# Fitting a nanobody to a DUF4154 domain-containing protein

The site on this DUF4154 domain-containing protein posed a mixed chemical problem. Methionines and other nonpolar side chains lay among arginines, lysines and accessible backbone groups, so a binder had to cover greasy surface without stranding polar atoms away from water.

Target sequence: MLAGFSPVQAGDGAREIQVATRTLSFLDGGPTGKVVFAIVFDPSKPASVAEKDQVMAALGSGMAASGVTVVGKPVDISALSSAGDAGALYLTRGVNYAAAGAYAKSKKMLSISSDMACVQSGACVMSVAATPKVEIVVNSATAAAIGARFKAAFKMMIREI

Starting nanobody (VHH) sequence: QVQLQESGGGLVAAGGSLRLSCAASGNIFGIRVMGWYRQAPGKERELVASIFRNGGTKYADSVKGRFTISRDNAKNTVYLAMASLKPEDTAVYYCAAAVDVPEKSRPTVRFLEIYWGQGTQVTVSS

Structure prediction before any mutation:
Amino acid sequence: MLAGFSPVQAGDGAREIQVATRTLSFLDGGPTGKVVFAIVFDPSKPASVAEKDQVMAALGSGMAASGVTVVGKPVDISALSSAGDAGALYLTRGVNYAAAGAYAKSKKMLSISSDMACVQSGACVMSVAATPKVEIVVNSATAAAIGARFKAAFKMMIREI
Amino acid sequence: QVQLQESGGGLVAAGGSLRLSCAASGNIFGIRVMGWYRQAPGKERELVASIFRNGGTKYADSVKGRFTISRDNAKNTVYLAMASLKPEDTAVYYCAAAVDVPEKSRPTVRFLEIYWGQGTQVTVSS
């Protein structure tokens, strides 16, 4: 493998899910109260399973941010329909981004990843990193495809592609 | 916990220049980005320019090439140099700061808090 591995990766999961949770308050017409995040993982991919476990641990019984409480639901990539009426998909590293992204688009669901490749490909509406510092990248075309609009205040803190 | 003090607004003829200043005070350690928004009568507030802690900048398309954001770290102050002003630039300009709050009760998340200044009027006469 030609060293495509970045030296400092978003990857402890716990911090990225905190950033992702916080971004919901910037969504126009976004949820209030309890929101389910479908934590999409691929059981055949150890890195994906590890991120899912880290994210679920960080969410605990619920993670509160600005009027929203996020509860995680692990969802096997092979059974995406089990996401049900989740408020968003959180795509762990190594899942099939194209497949999960297509599902999210068909359901008009927000899709988030810690992997910048997801937002760059257009499979995710946004990708987030928390280390070494907070980075948020939004794909404007993907956001438009699901009808997601963000409050003006969010623009200062994101990179749009 | 962050206070933003704007200055430098006023009346200027088209083609003229102004320099806005925004001094940050209070609990400034977590500020990751500062910037300027503007709101014209009858319009939504829009991002004009921002500058990140690492020096990266971002501009609205409508002001690129005419406006420059800069930062004086020693004074915790950002500036918006506005040149070649047009009547369409007439608006209230607001300073904003996005802050990562370092302490939080679990499971509460307080990242990305936004603080706003009071606004300063810029009026460009034709």

All structures and binding outcomes here were computed, not measured. Numbering runs sequentially along each chain, without an antibody scheme.

In the starting model, the binder's Val33, Tyr37, Ser50, Ala96 and Ile114 surrounded target Met156. Its Arg32, Tyr37 and Lys58 hydrogen-bonded to the target backbone, while Val109 and Phe111 of CDR3 rested on the helix bearing target Gln18, Val19 and Arg22. Each variant was compared with its parent, the best design up to that point.

## The methionine patch and its rim

L112R was predicted to weaken binding. In CDR3, Leu112 had rested against target Met157. Arginine kept that contact and added a hydrogen bond to the backbone of target Met156, but binder Arg32 lost its bond to the backbone of target Val134. The new bond may not have repaid that loss and the cost of placing charge on nonpolar surface. Leucine stayed.

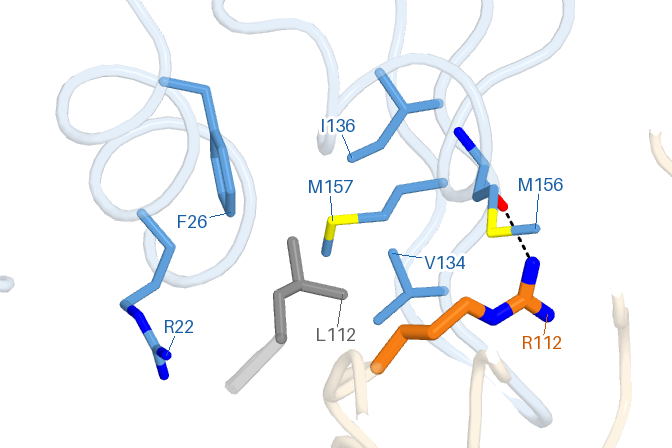
L112R is shown with the old side chain gray, the new one orange and target residues blue, including Val134, Met156 and Met157. These views use one predicted model apiece and draw its polar contacts as dashes; the text follows the consensus of the predictions, so the two can differ.

In this binder, N54E made little difference to modelled binding. Asn54 of CDR2 only grazed target Lys133, and glutamate found no lasting partner, suggesting a peripheral position. The mutation was not kept.

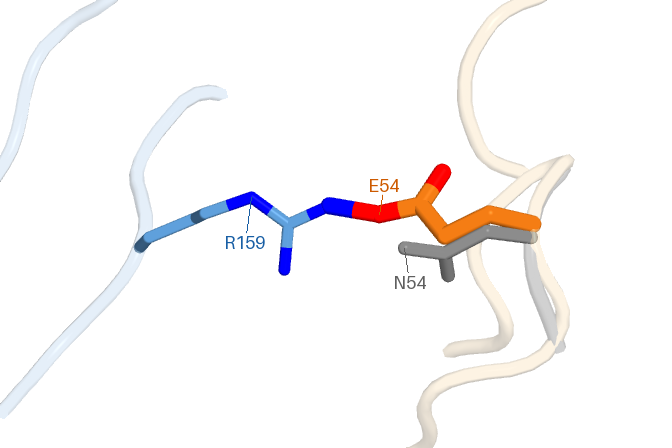
N54E is shown near target Arg159, with the old binder laid onto the new pose.

Predicted affinity with G35V was severely compromised. Gly35 of CDR1 lay just within reach of target Met156, and the valine variant could not be placed reliably on the target. Glycine has no side chain, so a branched replacement may have taken space that the methionine needed. The parent stood.

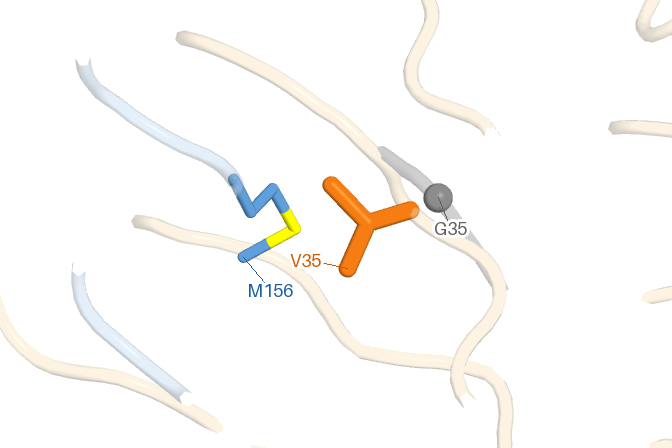
G35V is shown beside target Met156, with the variant laid onto the parent's pose.

Introducing V109N and I114L together greatly decreased computed affinity. In the parent's CDR3, Val109 met target Gln18, and Ile114 covered target Ala153, Met156 and Met157. The variant had no dependable binding geometry and was dropped. Added polarity at one position or altered branching at the other could have been responsible, but their effects were not separated.

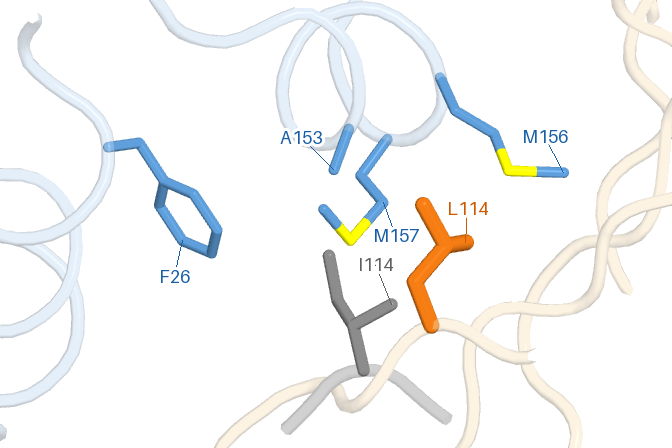
I114L is shown with target Phe26, Ala153, Met156 and Met157.

With K58Y and L112N, predicted binding deteriorated sharply relative to the parent. Lys58 of CDR2 had hydrogen-bonded to the backbone of target Lys155 and Ile158, while binder Leu112 covered target Met157. No convincing complex emerged. Tyrosine lacks lysine's flexible ammonium donor, and asparagine offers little greasy surface, so either mutation might have hurt. Neither was retained.

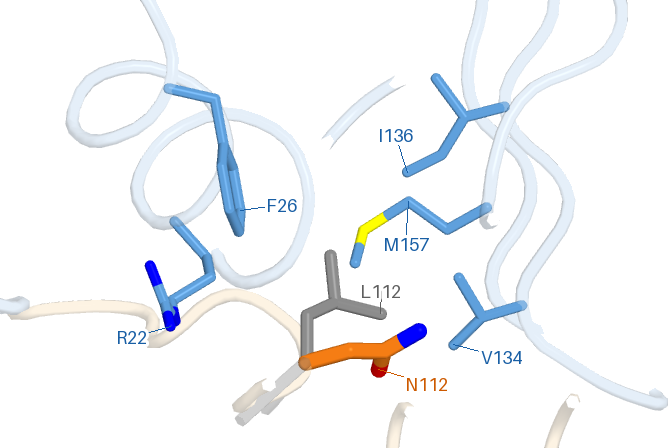
L112N is shown near target Phe26, Val134, Ile136 and Met157, with the variant laid onto the parent's pose.

What A97R did to modelled binding was weaken it greatly. Ala97, at the base of CDR3, had only brushed target Met156, and the variant's placement was too uncertain to assign contacts. A charge so close to the methionine's nonpolar surroundings was plausibly costly. Alanine remained.

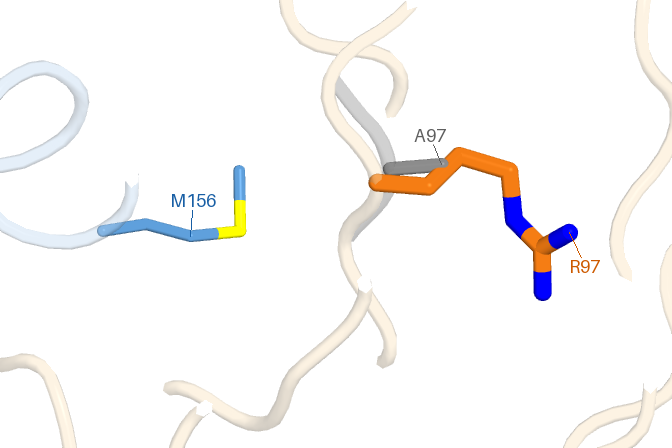
A97R is shown beside target Met156, with the variant superimposed on the parent's pose.

## The flanking strand and helix

In this nanobody, R32P reduced predicted binding. Arg32 of CDR1 had hydrogen-bonded to the backbone of target Val134, just before a strand, whereas proline made no persistent contact. Proline cannot donate a hydrogen bond and restricts loop shape, either of which could explain the decline. The starting design remained the parent.

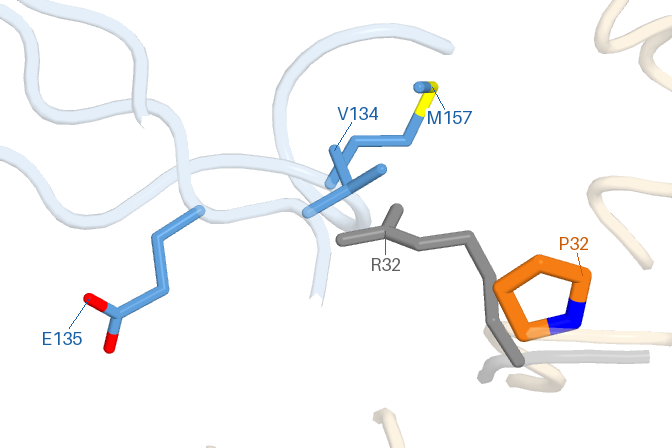
R32P is shown with target Val134, Glu135 and Met157.

Expected affinity with E103I was improved. Glu103 of CDR3 had lacked a stable partner, but isoleucine settled against target Arg22. Binder Phe111 also gained contact with target Met157, while binder Ile114 left target Ala153. An arginine has a hydrocarbon stem beneath its charged tip, which may explain why a nonpolar neighbour did better than an acid. This variant became the parent.

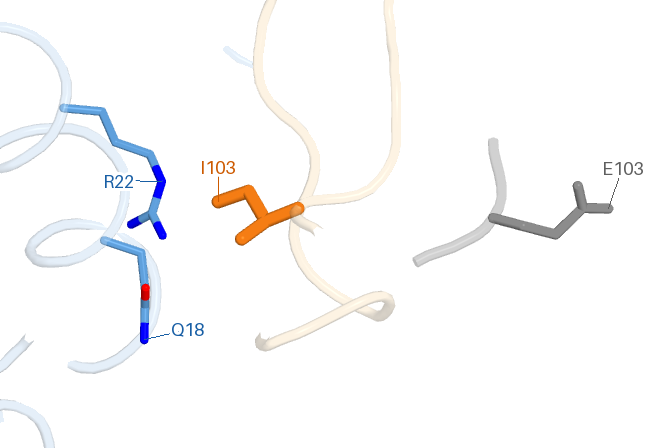
E103I is shown with target Gln18 and Arg22, with the old binder laid onto the new pose.

Introducing F111R into that parent greatly decreased its predicted affinity. The CDR3 ring had nestled among target Val19, Arg22, Phe26, Ile136 and Met157, and arginine held none of these contacts. The binder shifted, bringing its Leu47 and Ser50 into new interactions with target Met156 and its Phe52 onto target Met157, while its Arg32 left target Lys133 and Val134. The largely nonpolar hollow probably suited a ring much better than a cation. Phenylalanine was kept.

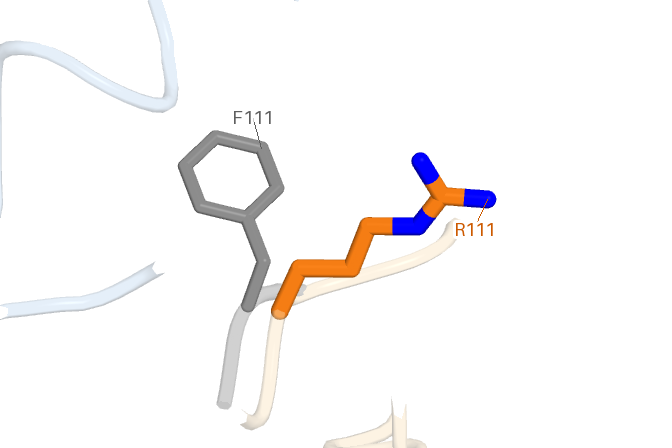
F111R is shown with the old binder laid onto the new pose and no target residue close enough to draw.

With D100Q, computed binding improved over the parent. Asp100 of CDR3 had made no consistent contact, whereas glutamine lay against target Lys133 and Val134 and hydrogen-bonded to the latter's backbone. Its extra length and amide donor probably made this possible. Further along the loop, binder Ser105 and Pro107 gained hydrogen bonds to target Gln18, Pro107 met target Arg15, and binder Arg106 left target Gln18. D100Q was carried forward with E103I.

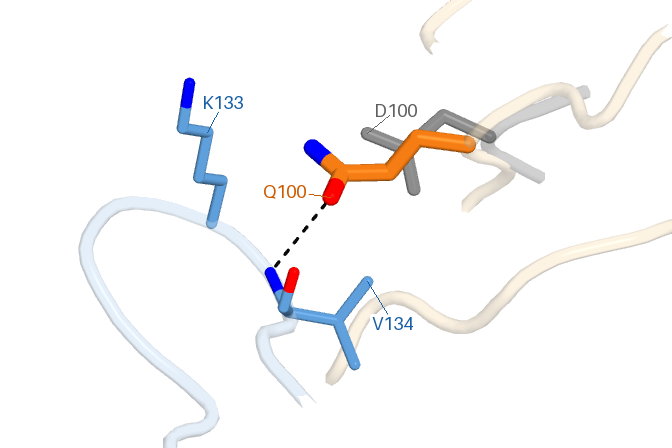
D100Q is shown with target Lys133 and Val134.

## Aromatic contacts in CDR2 and CDR3

Together, F52W and R110S strengthened predicted binding. Phe52 of CDR2 had skimmed target Ile158, while the larger tryptophan lay against target Met157. In CDR3, Arg110 had hydrogen-bonded to the backbone of target Pro132, and serine only brushed target Val19 and Val134.

Elsewhere, binder Tyr37 gained a bond to the backbone of target Met156, and binder Arg106 returned to target Gln18 as the recent contacts of binder Ser105 and Pro107 disappeared. Better coverage of the methionine was a plausible cause, but neither mutation was tested alone. Both entered the parent.

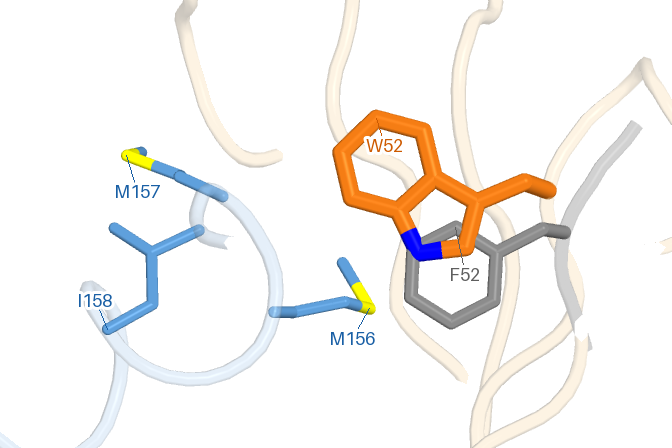
F52W is shown with target Met156, Met157 and Ile158.

In this updated binder, F111R sharply reduced modelled binding again. Phenylalanine had contacted target Val19, Arg22, Thr23, Phe26 and Ile136, whereas arginine merely grazed target Ser66 in a shifted complex. Binder Ser50, Ala98 and Leu112 made new contacts with target Met156, Ala153 and Phe26, respectively, but binder Arg32 again left target Lys133 and Val134. The repeated result suggested that the ring helped orient the whole nanobody, and it stayed.

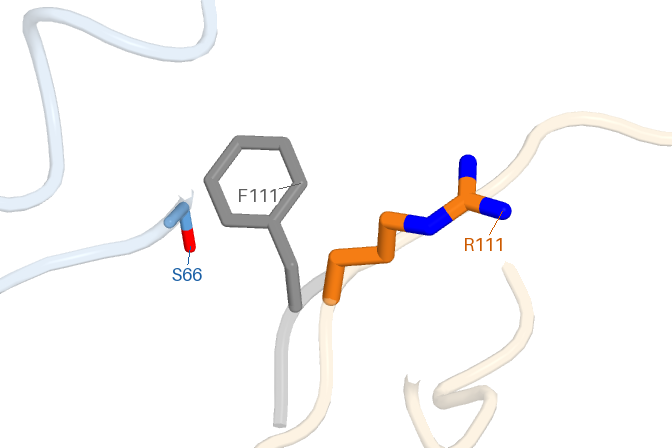
F111R is shown near target Ser66, with the old binder laid onto the new pose.

## The pocket around target Met156

Predicted affinity with S50D and S110R was compromised. At CDR2 position 50, aspartate touched target Met156 as serine had. At binder position 110, arginine only skimmed target Val19 and Val134, also like serine. Binder Trp52 gained contact with target Ile158, but binder Tyr37 lost its bond to the backbone of target Met156, and binder Lys58 lost a salt bridge with target Glu160. An acid beside the methionine may have disturbed these polar links, although the paired mutations left the cause open. Neither was kept.

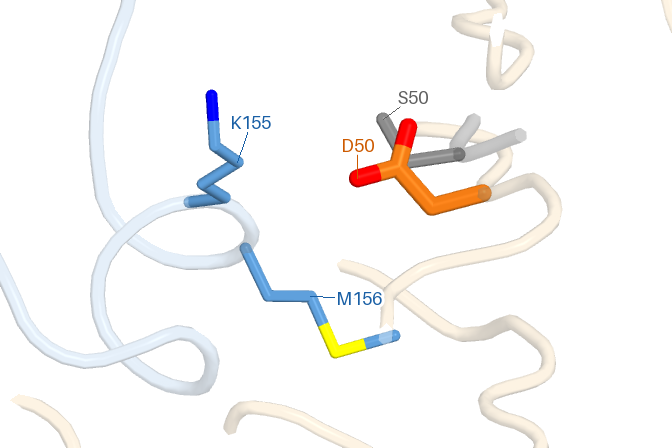
S50D is shown with target Lys155 and Met156.

Introducing G35L greatly decreased expected affinity. Glycine's faint contact with target Met156 gave way to a complex that could not be modelled with confidence. Leucine, like valine, is chemically compatible with methionine, so lack of room at this CDR1 position was the likelier problem. Glycine remained.

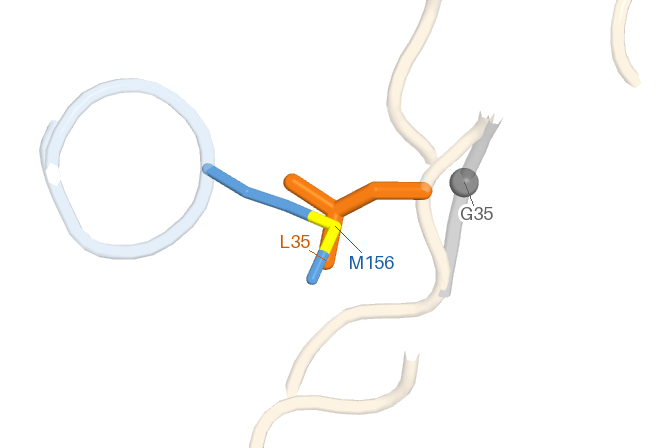
G35L is shown beside target Met156, with the variant laid onto the parent's pose.

With A97F, predicted binding stayed about level with the parent. Phenylalanine, like alanine, made only marginal contact with target Met156. Binder Ser105 gained a bond to target Gln18 and binder Pro107 met target Ala14 and Arg15. In exchange, binder Tyr37 lost its bond to target Met156, and binder Trp52 and Arg106 left target Met157 and Gln18, respectively. Tolerance of a ring suggested that arginine's problem here had been charge more than bulk, although the parents differed. A97F was not adopted.

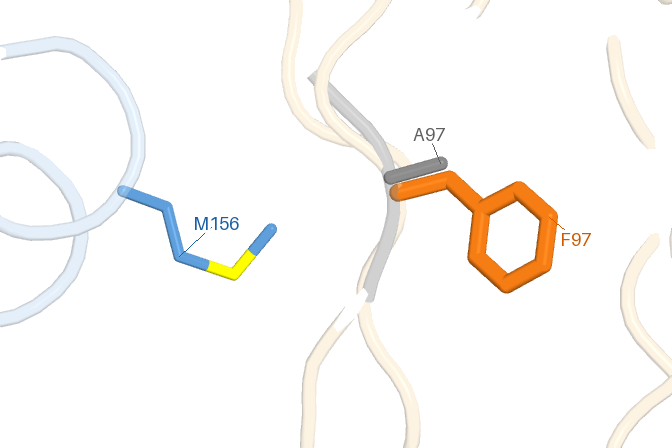
A97F is shown beside target Met156.

## The interface as a whole

The best design carried F52W, D100Q, E103I and R110S. It was predicted to bind far better than the starting nanobody, with a confidently modelled interface.

Final sequence: QVQLQESGGGLVAAGGSLRLSCAASGNIFGIRVMGWYRQAPGKERELVASIWRNGGTKYADSVKGRFTISRDNAKNTVYLAMASLKPEDTAVYYCAAAVQVPIKSRPTVSFLEIYWGQGTQVTVSS

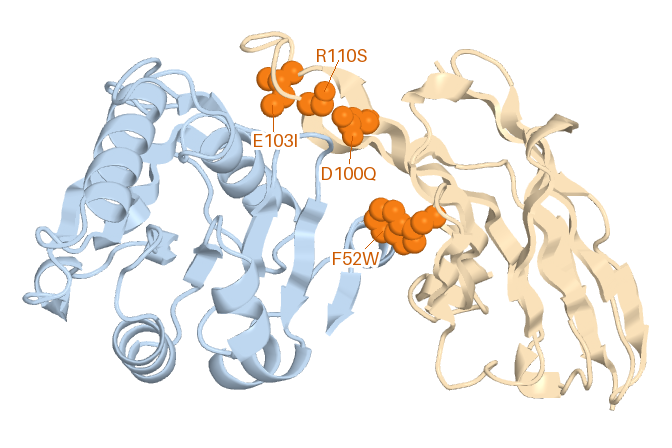
The final complex is shown with the target pale blue, the binder pale orange and the side chains that differ from the start as orange spheres.

The predictions favored a binder that cradled target Met156 in an uncharged pocket, with glycine at binder position 35, and set the aromatic ring of Phe111 among target Val19, Arg22, Phe26 and Ile136. They favored keeping binder Arg32, Tyr37 and Lys58 as hydrogen-bond partners for the target backbone, and binder Leu112 and Ile114 as nonpolar cover for target Met157. Tyr37 was never varied, however, and Lys58 and Ile114 were changed only alongside other mutations.

At the edges, the models preferred glutamine at binder position 100 to reach the backbone of target Val134, and isoleucine at 103 to lie against target Arg22. Binder Trp52 and Ser110 were supported as a pair. The predictions argued against valine or leucine at binder position 35, proline at 32, arginine at 97, 111 or 112 and, less certainly, an acid at 50.